The target is a DUF465 domain-containing protein from Pseudomonas: MPVKHDLLADLKLNKEELAQHRSKDPRLHQLLDQYDNVDKEVLAAESALAADGPLRTLKERRLKVKKQIVERLRGL

The starting binder is a nanobody, numbered sequentially along its chain: QVQLVESGGGLVQPGGSLRLSCAASGFFIAYVAFNWYRQVPGQGLEWVTSIFPSGTIFYADSVKGRFTVSRDNPKSTVSLQMNSLKPEDTGVYYCMAIVLDGGLELHWGQGTQVTVSS

Predicted structure:
Amino acid sequence: MPVKHDLLADLKLNKEELAQHRSKDPRLHQLLDQYDNVDKEVLAAESALAADGPLRTLKERRLKVKKQIVERLRGL
Amino acid sequence: QVQLVESGGGLVQPGGSLRLSCAASGFFIAYVAFNWYRQVPGQGLEWVTSIFPSGTIFYADSVKGRFTVSRDNPKSTVSLQMNSLKPEDTGVYYCMAIVLDGGLELHWGQGTQVTVSS
Repeated sequence: MPVKHDLLADLKLNKEELAQHRSKDPRLHQLLDQYDNVDKEVLAAESALAADGPLRTLKERRLKVKKQIVERLRGL
Repeated sequence: QVQLVESGGGLVQPGGSLRLSCAASGFFIAYVAFNWYRQVPGQGLEWVTSIFPSGTIFYADSVKGRFTVSRDNPKSTVSLQMNSLKPEDTGVYYCMAIVLDGGLELHWGQGTQVTVSS
């Protein structure tokens, strides 16, 4: 799972556009907060030298939240 | 000042149990990932378990089913219940905290000795 990609680049949005969407859509705001939190947990797991399985589990959760963000932006 | 203090180590026979505690001070632990490591004499550190703010828990294969980690945020403590102890569990056990907000700061305790011997 690549972790070097910027979420904004993956969404094809700049910071202002995302902030606009975030301010207008409380559910999107919640999803973006969830993404930020799980991304921090991935980084922490990488620092803790956790086994590959646990790290993969967290990265899969991060991807699922990103997919929900994309779906939310498409349906707005 | 962030401090972690481990306690609960000791000498126990194989098959016995110990409960380690890690008292945290100097930060709010809601956004902290806690980890337990152990150092076996003559070897490097071995990761044992992690518990994350989300409630997600991971264990090393060597301890699954025998060790249980938990956290008590009101008491600012993290506990490691160690059951069915084996001689290969002997080592110095360290608590380590990763502060998830503000740059992923790492903080280590001083360790507590666990000796499993007949």

All structures and binding effects described here, however plausible, are computed predictions and have not been measured.

The first step makes the swaps A33K/F52L in the binder, and predicted affinity decreases. A33 has no lasting contact, but F52 in CDR2 lies against target E41, A44, A45 and L58. The variant cannot be placed reliably, so either the lost ring or the added lysine could be responsible. The starting design remains the parent sequence.

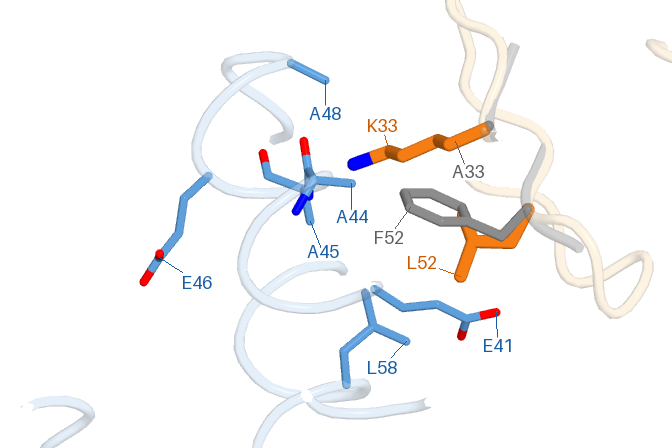
A33K/F52L laid onto the parent's pose near target E41, A44, A45 and L58, with old side chains gray, new ones orange and target residues blue. Dashes in these pictures mark polar contacts in a single prediction; the text counts only contacts that most of the models share.

With F52Y/T56L, predicted affinity increases. Tyrosine keeps a ring against target E41 and L58, though it leaves A44 and A45. Leucine gives up threonine's hydrogen bond to target R61 and only grazes L58 and R61, while binder P53 settles against target E41. These contacts do not clearly explain the gain. Both swaps enter the parent sequence.

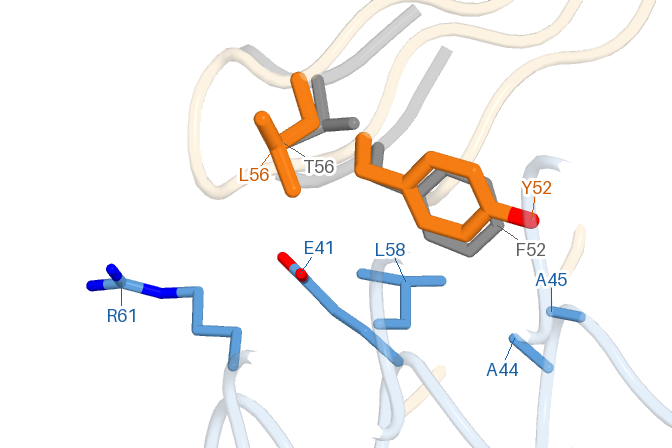
F52Y/T56L beside target E41, A44, A45, L58 and R61.

Next comes L100V/L104P/L106N in CDR3, which increases predicted affinity. V100 touches target K40 as well as A44, and P104 rests on target S47, where leucine met L43 and A44. L106 had no regular partner, but asparagine hydrogen-bonds to both the backbone and side chain of target S47. That polar pairing may outweigh the loss of binder D101's salt bridge to target K40 and binder F58's contact with target L58. All three swaps are kept.

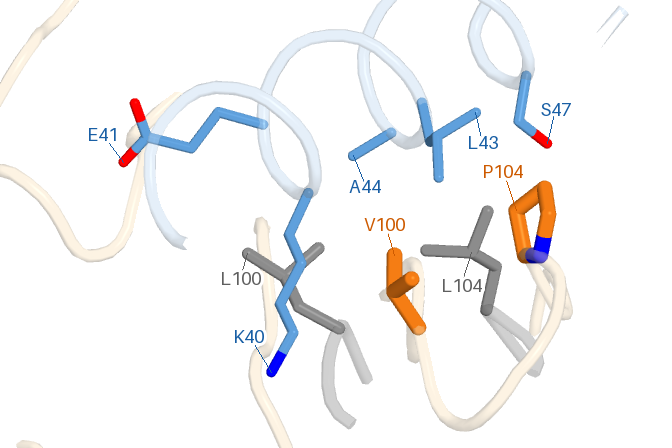
L100V/L104P with target K40, L43, A44 and S47.

Y31W/S54A/V100P sharply decreases predicted affinity. In the parent sequence, Y31 lies against target N37, K40 and E41, hydrogen-bonding to E41 and the N37 backbone. Binder S54 also bonds to target E41, and binder V100 covers target K40 and A44. No dependable pose emerges for the variant. Alanine lacks serine's hydroxyl, tryptophan adds bulk and proline restricts the loop, and any of these might hurt.

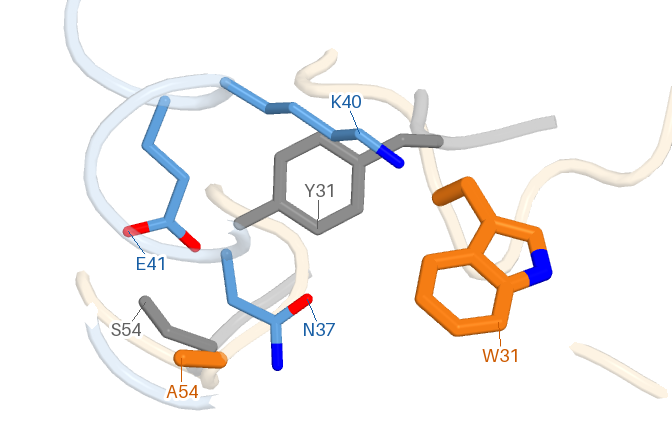
Y31W/S54A laid onto the parent's pose beside target N37, K40 and E41.

For Y31F/S54V, predicted affinity decreases. F31 holds none of tyrosine's contacts. V54 retains the backbone hydrogen bond to target E41 and leans on E41 and R61, but has no hydroxyl for the side-chain bond. Binder W47 and I98 also lose touch with target A51 and S47, respectively. Removing both hydroxyls from around the glutamate is a plausible cost, and the swaps are dropped.

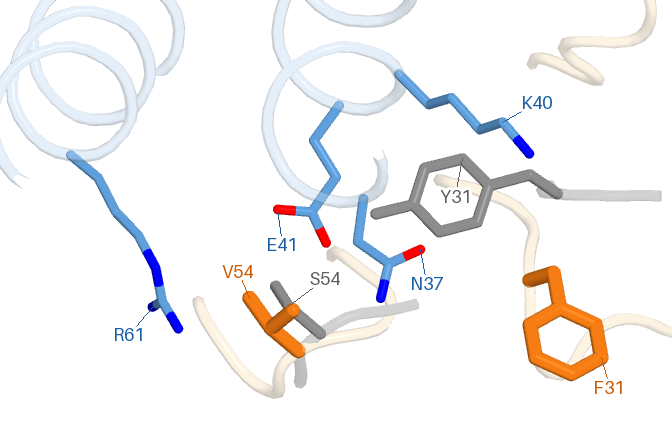
Y31F/S54V near target N37, K40, E41 and R61.

The step S54D/I98F brings a large decrease in predicted affinity. Binder S54 bonds to target E41, and binder I98 fits against target A44, S47 and A48. The variant's placement is uncertain, so the reasons are inferences: aspartate may repel the glutamate, and a rigid ring may be too large to sit so near the helix.

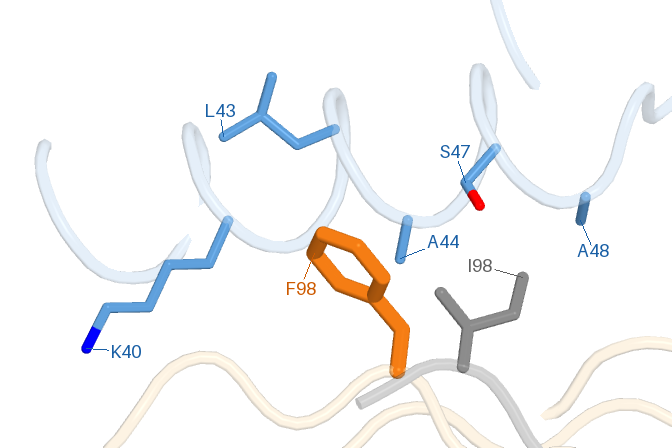
I98F among target K40, L43, A44, S47 and A48.

After Y31P/G103R, predicted affinity increases. Proline abandons all of tyrosine's contacts with target N37, K40 and E41, so those appear dispensable. Position 103 has no persistent contact as either glycine or arginine. The only new contact is between framework W47 and target L49, which leaves the gain largely unexplained. The pair joins the parent sequence.

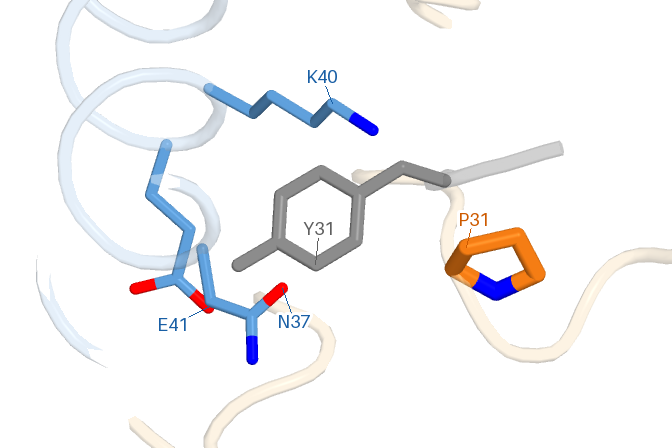
Y31P with target N37, K40 and E41.

Swapping in P53Q/E105T increases predicted affinity. Glutamine only brushes target E41, where proline sat against it, and position 105 stays out of contact. Elsewhere, binder V32 now meets target K40, E41 and A44, while binder I98 leaves target S47 and binder V100 leaves target A44. The benefit may therefore be indirect, coming from a shift in how the loops sit on the helix. Both swaps are carried forward.

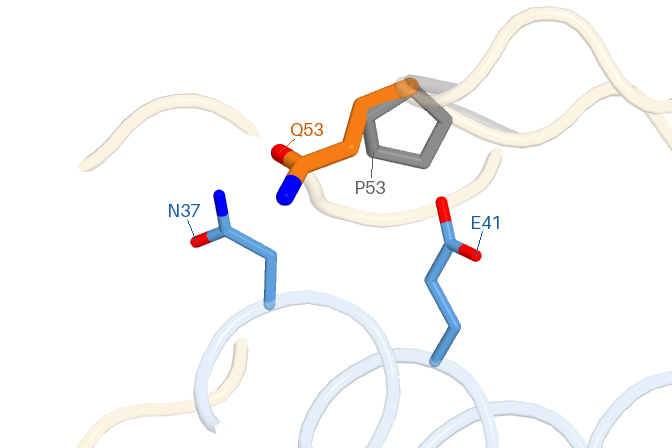
P53Q beside target N37 and E41.

With S54R/V100D, predicted affinity decreases steeply. R54 loses serine's hydrogen bonds to target E41 and lies against N37, forming no salt bridge with the glutamate. D100 keeps valine's contact with target K40 but loses L43, and it forms no salt bridge either. New contacts from binder F58 and M96 to target L58 and A48, respectively, do not compensate. An opposite charge nearby does not guarantee a useful pairing.

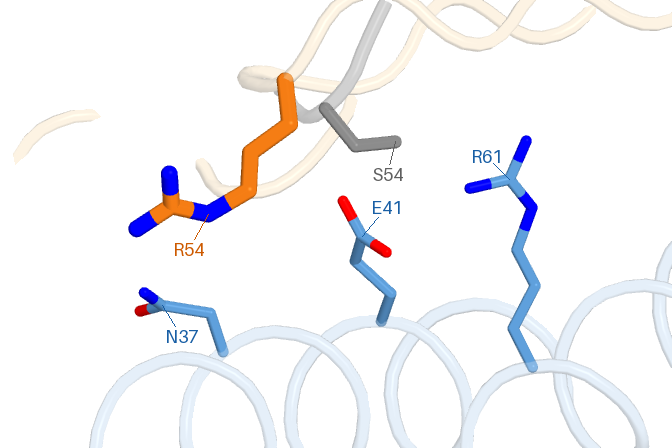
S54R near target N37, E41 and R61.

S54V/I98H causes a large decrease in predicted affinity, and the variant has no trustworthy pose. Valine removes the hydroxyl that bonds to target E41. Histidine puts a polar ring where isoleucine meets target A44 and A48, whose methyl groups probably suit an aliphatic partner better.

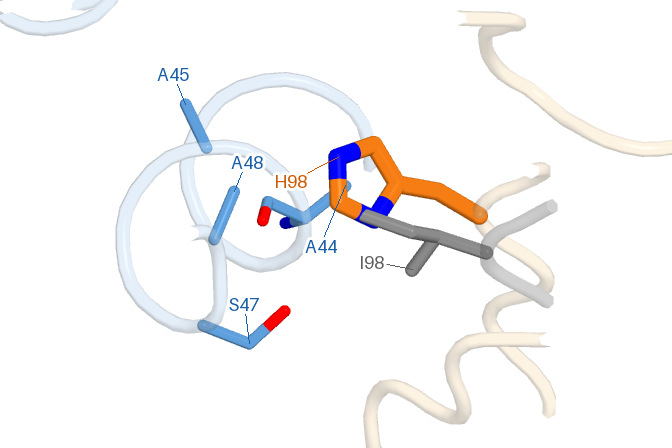
I98H with target A44, A45, S47 and A48.

When the swaps are V32D/I98W, predicted affinity decreases greatly. In the parent sequence, V32 touches target K40, E41 and A44, and binder I98 covers target A44 and A48. The new contacts cannot be modelled with confidence. Aspartate may pay a price for burying its charge near target E41, and tryptophan may overfill the space above the alanines.

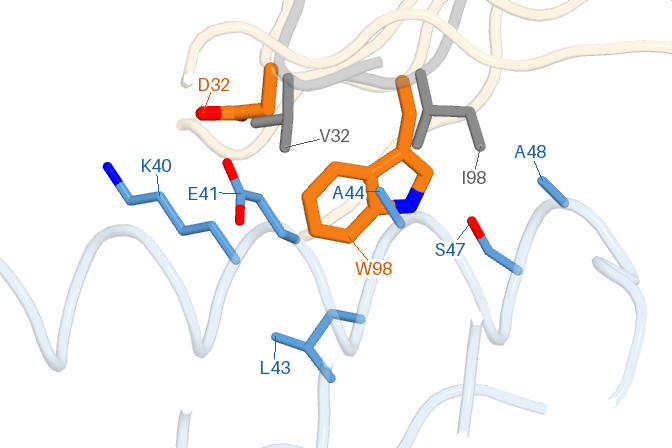
V32D/I98W among target K40, E41, A44 and A48.

The pair S54G/V100E decreases predicted affinity. Glycine keeps the backbone hydrogen bond to target E41 but cannot supply the side-chain one. E100 reaches target K40 and L43, as valine does, and binder Q53 closes in on target E41. The missing hydroxyl, or a carboxylate beside the target's leucine, could account for the decline.

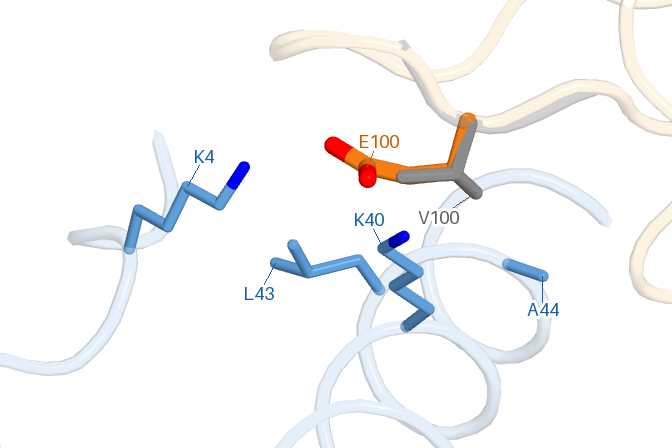
V100E beside target K4, K40, L43 and A44.

V99T/D101R leaves predicted affinity about the same. Neither CDR3 position engages the target steadily before or after, which may be why even a charge reversal is tolerated. The parent sequence stays as it is.

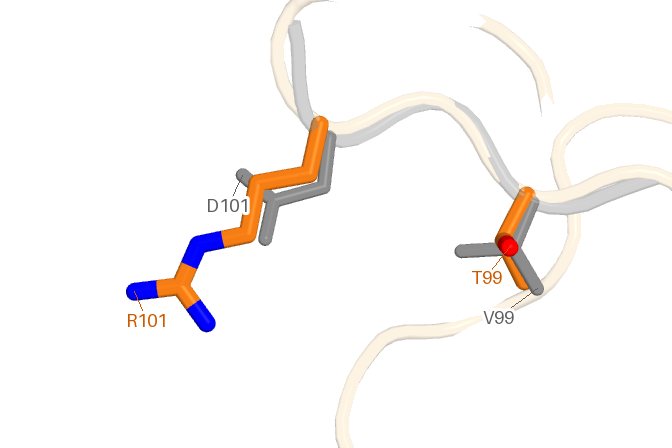
V99T/D101R, with no target residue close enough to draw.

With F28T/D101R, predicted affinity is essentially unchanged. Position 28 in CDR1 makes no lasting contact as phenylalanine or threonine, and binder R101 again finds no partner. Neither swap is adopted.

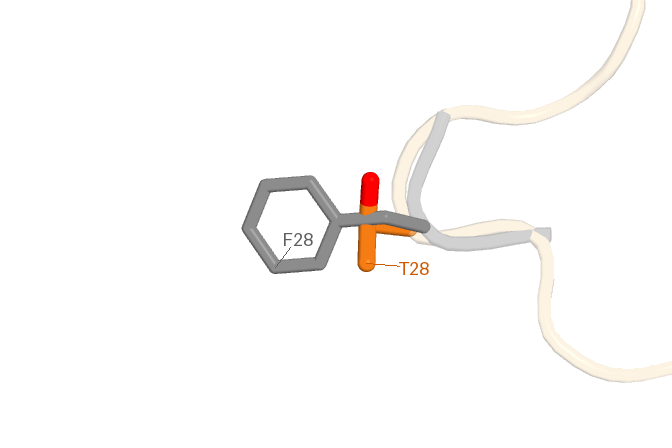
F28T, with no target residue within drawing range.

The step L56Y/F58W/N106F strongly decreases predicted affinity. Position 56 moves from target R61 to T57 and L58, and binder W58 adds target L58 to phenylalanine's contacts with P54 and T57. F106 still touches target S47 but cannot make asparagine's hydrogen bonds. Binder V32 also loses target E41 and A44, and framework Y37 loses its bond to the target L49 backbone. The larger rings may gain local contact by unseating the rest of the binder.

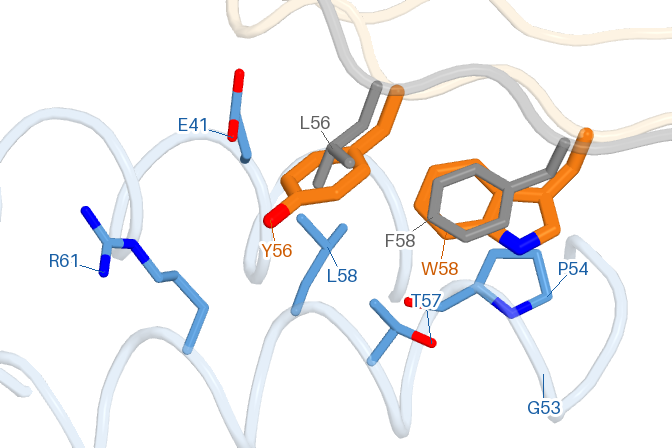
L56Y/F58W near target P54, T57, L58 and R61.

Following A30P/V99T, predicted affinity holds roughly steady. Old and new side chains alike lack a regular partner on the target, consistent with the neutral result. The swaps are set aside.

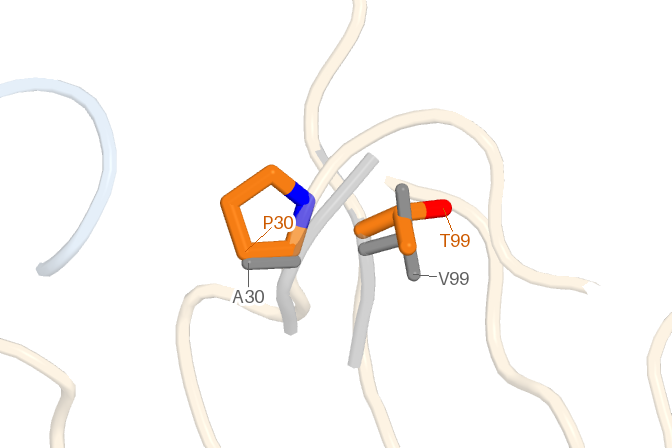
A30P/V99T, with no target residue near enough to show.

Combining F28T/A30P makes no appreciable difference to predicted affinity. Both CDR1 positions stay off the interface, and the loop seems to tolerate losing a ring and gaining a proline. The parent sequence is retained.

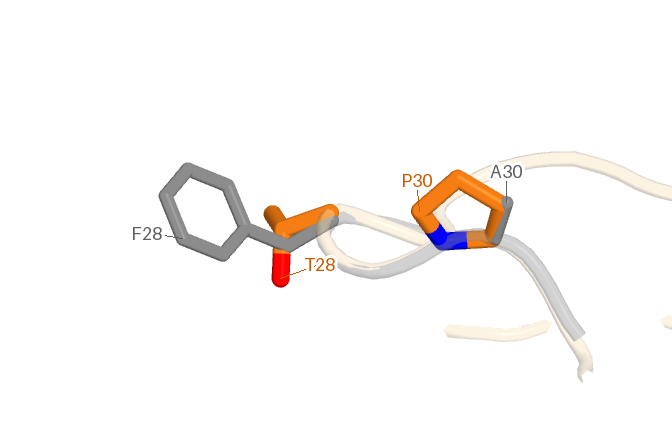
F28T/A30P, with the target too distant to be drawn.

Y52F/Q53L decreases predicted affinity. Phenylalanine keeps tyrosine's contacts with target E41 and L58 and adds A45, while leucine, like glutamine, only skims target E41. The losses lie farther away: binder W47 leaves target A51, and binder N106 loses its bond to the target S47 backbone. A small shift of the whole binder may be the cause, though neither swap can be singled out.

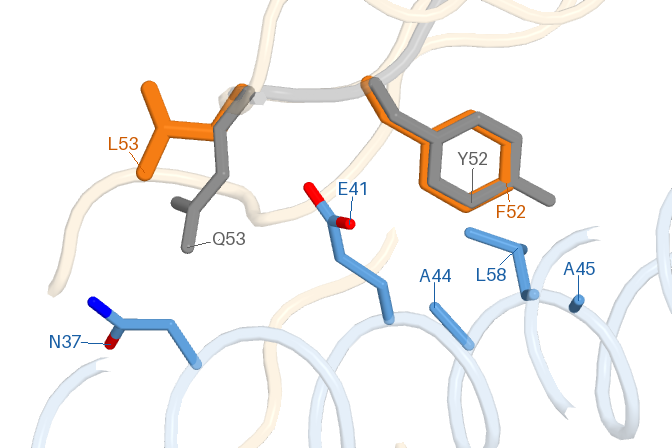
Y52F/Q53L with target N37, E41, A44, A45 and L58.

With S54T/N106G, predicted affinity decreases. Threonine preserves serine's hydrogen bonds to target E41, and both it and binder Q53 now rest against that residue. Glycine loses asparagine's hold on target S47 entirely. This makes N106G the likelier cause, although the swaps are not tested separately.

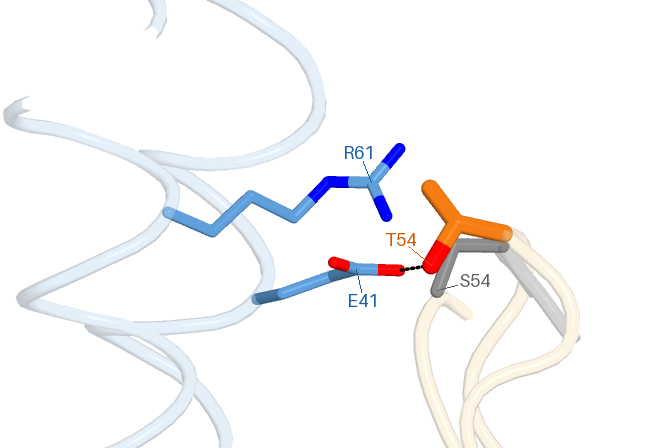
S54T beside target E41 and R61.

The best design overall is the parent sequence formed at the P53Q/E105T step, carrying Y31P/F52Y/P53Q/T56L/L100V/G103R/L104P/E105T/L106N. Its predicted affinity is far higher than that of the start, and its interface is modelled with moderate confidence.

Its sequence is: QVQLVESGGGLVQPGGSLRLSCAASGFFIAPVAFNWYRQVPGQGLEWVTSIYQSGLIFYADSVKGRFTVSRDNPKSTVSLQMNSLKPEDTGVYYCMAIVVDGRPTNHWGQGTQVTVSS

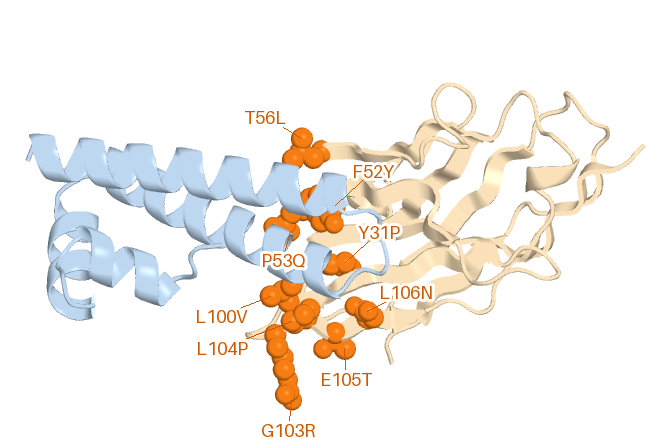
The whole final complex, with the target pale blue, the binder pale orange and side chains that differ from the start as orange spheres.

Against this target, the predictions favor compact hydrophobic contacts flanked by neutral hydrogen-bonding residues, although swaps made in groups leave each individual preference an inference. The polar anchors are binder S54, whose backbone and small hydroxyl side chain hold target E41, and binder N106, whose amide suits target S47. Between them, the binder's aliphatic V32, I98, V100 and P104 cover the target surface from K40 to A48. In CDR2, aromatic Y52 meets target E41 and L58, aromatic F58 meets target P54 and T57, and aliphatic L56 rests on target R61. Framework Y37 and W47 engage the target loop around L49.

The predictions disfavor designs with rings at binder position 98, charges at 32, 54 or 100, enlarged rings at 56 and 58 together, or no side-chain hydrogen bonding at 54 or 106. Binder positions 28, 30, 99 and 101 tolerate the swaps tried but offer no predicted gain.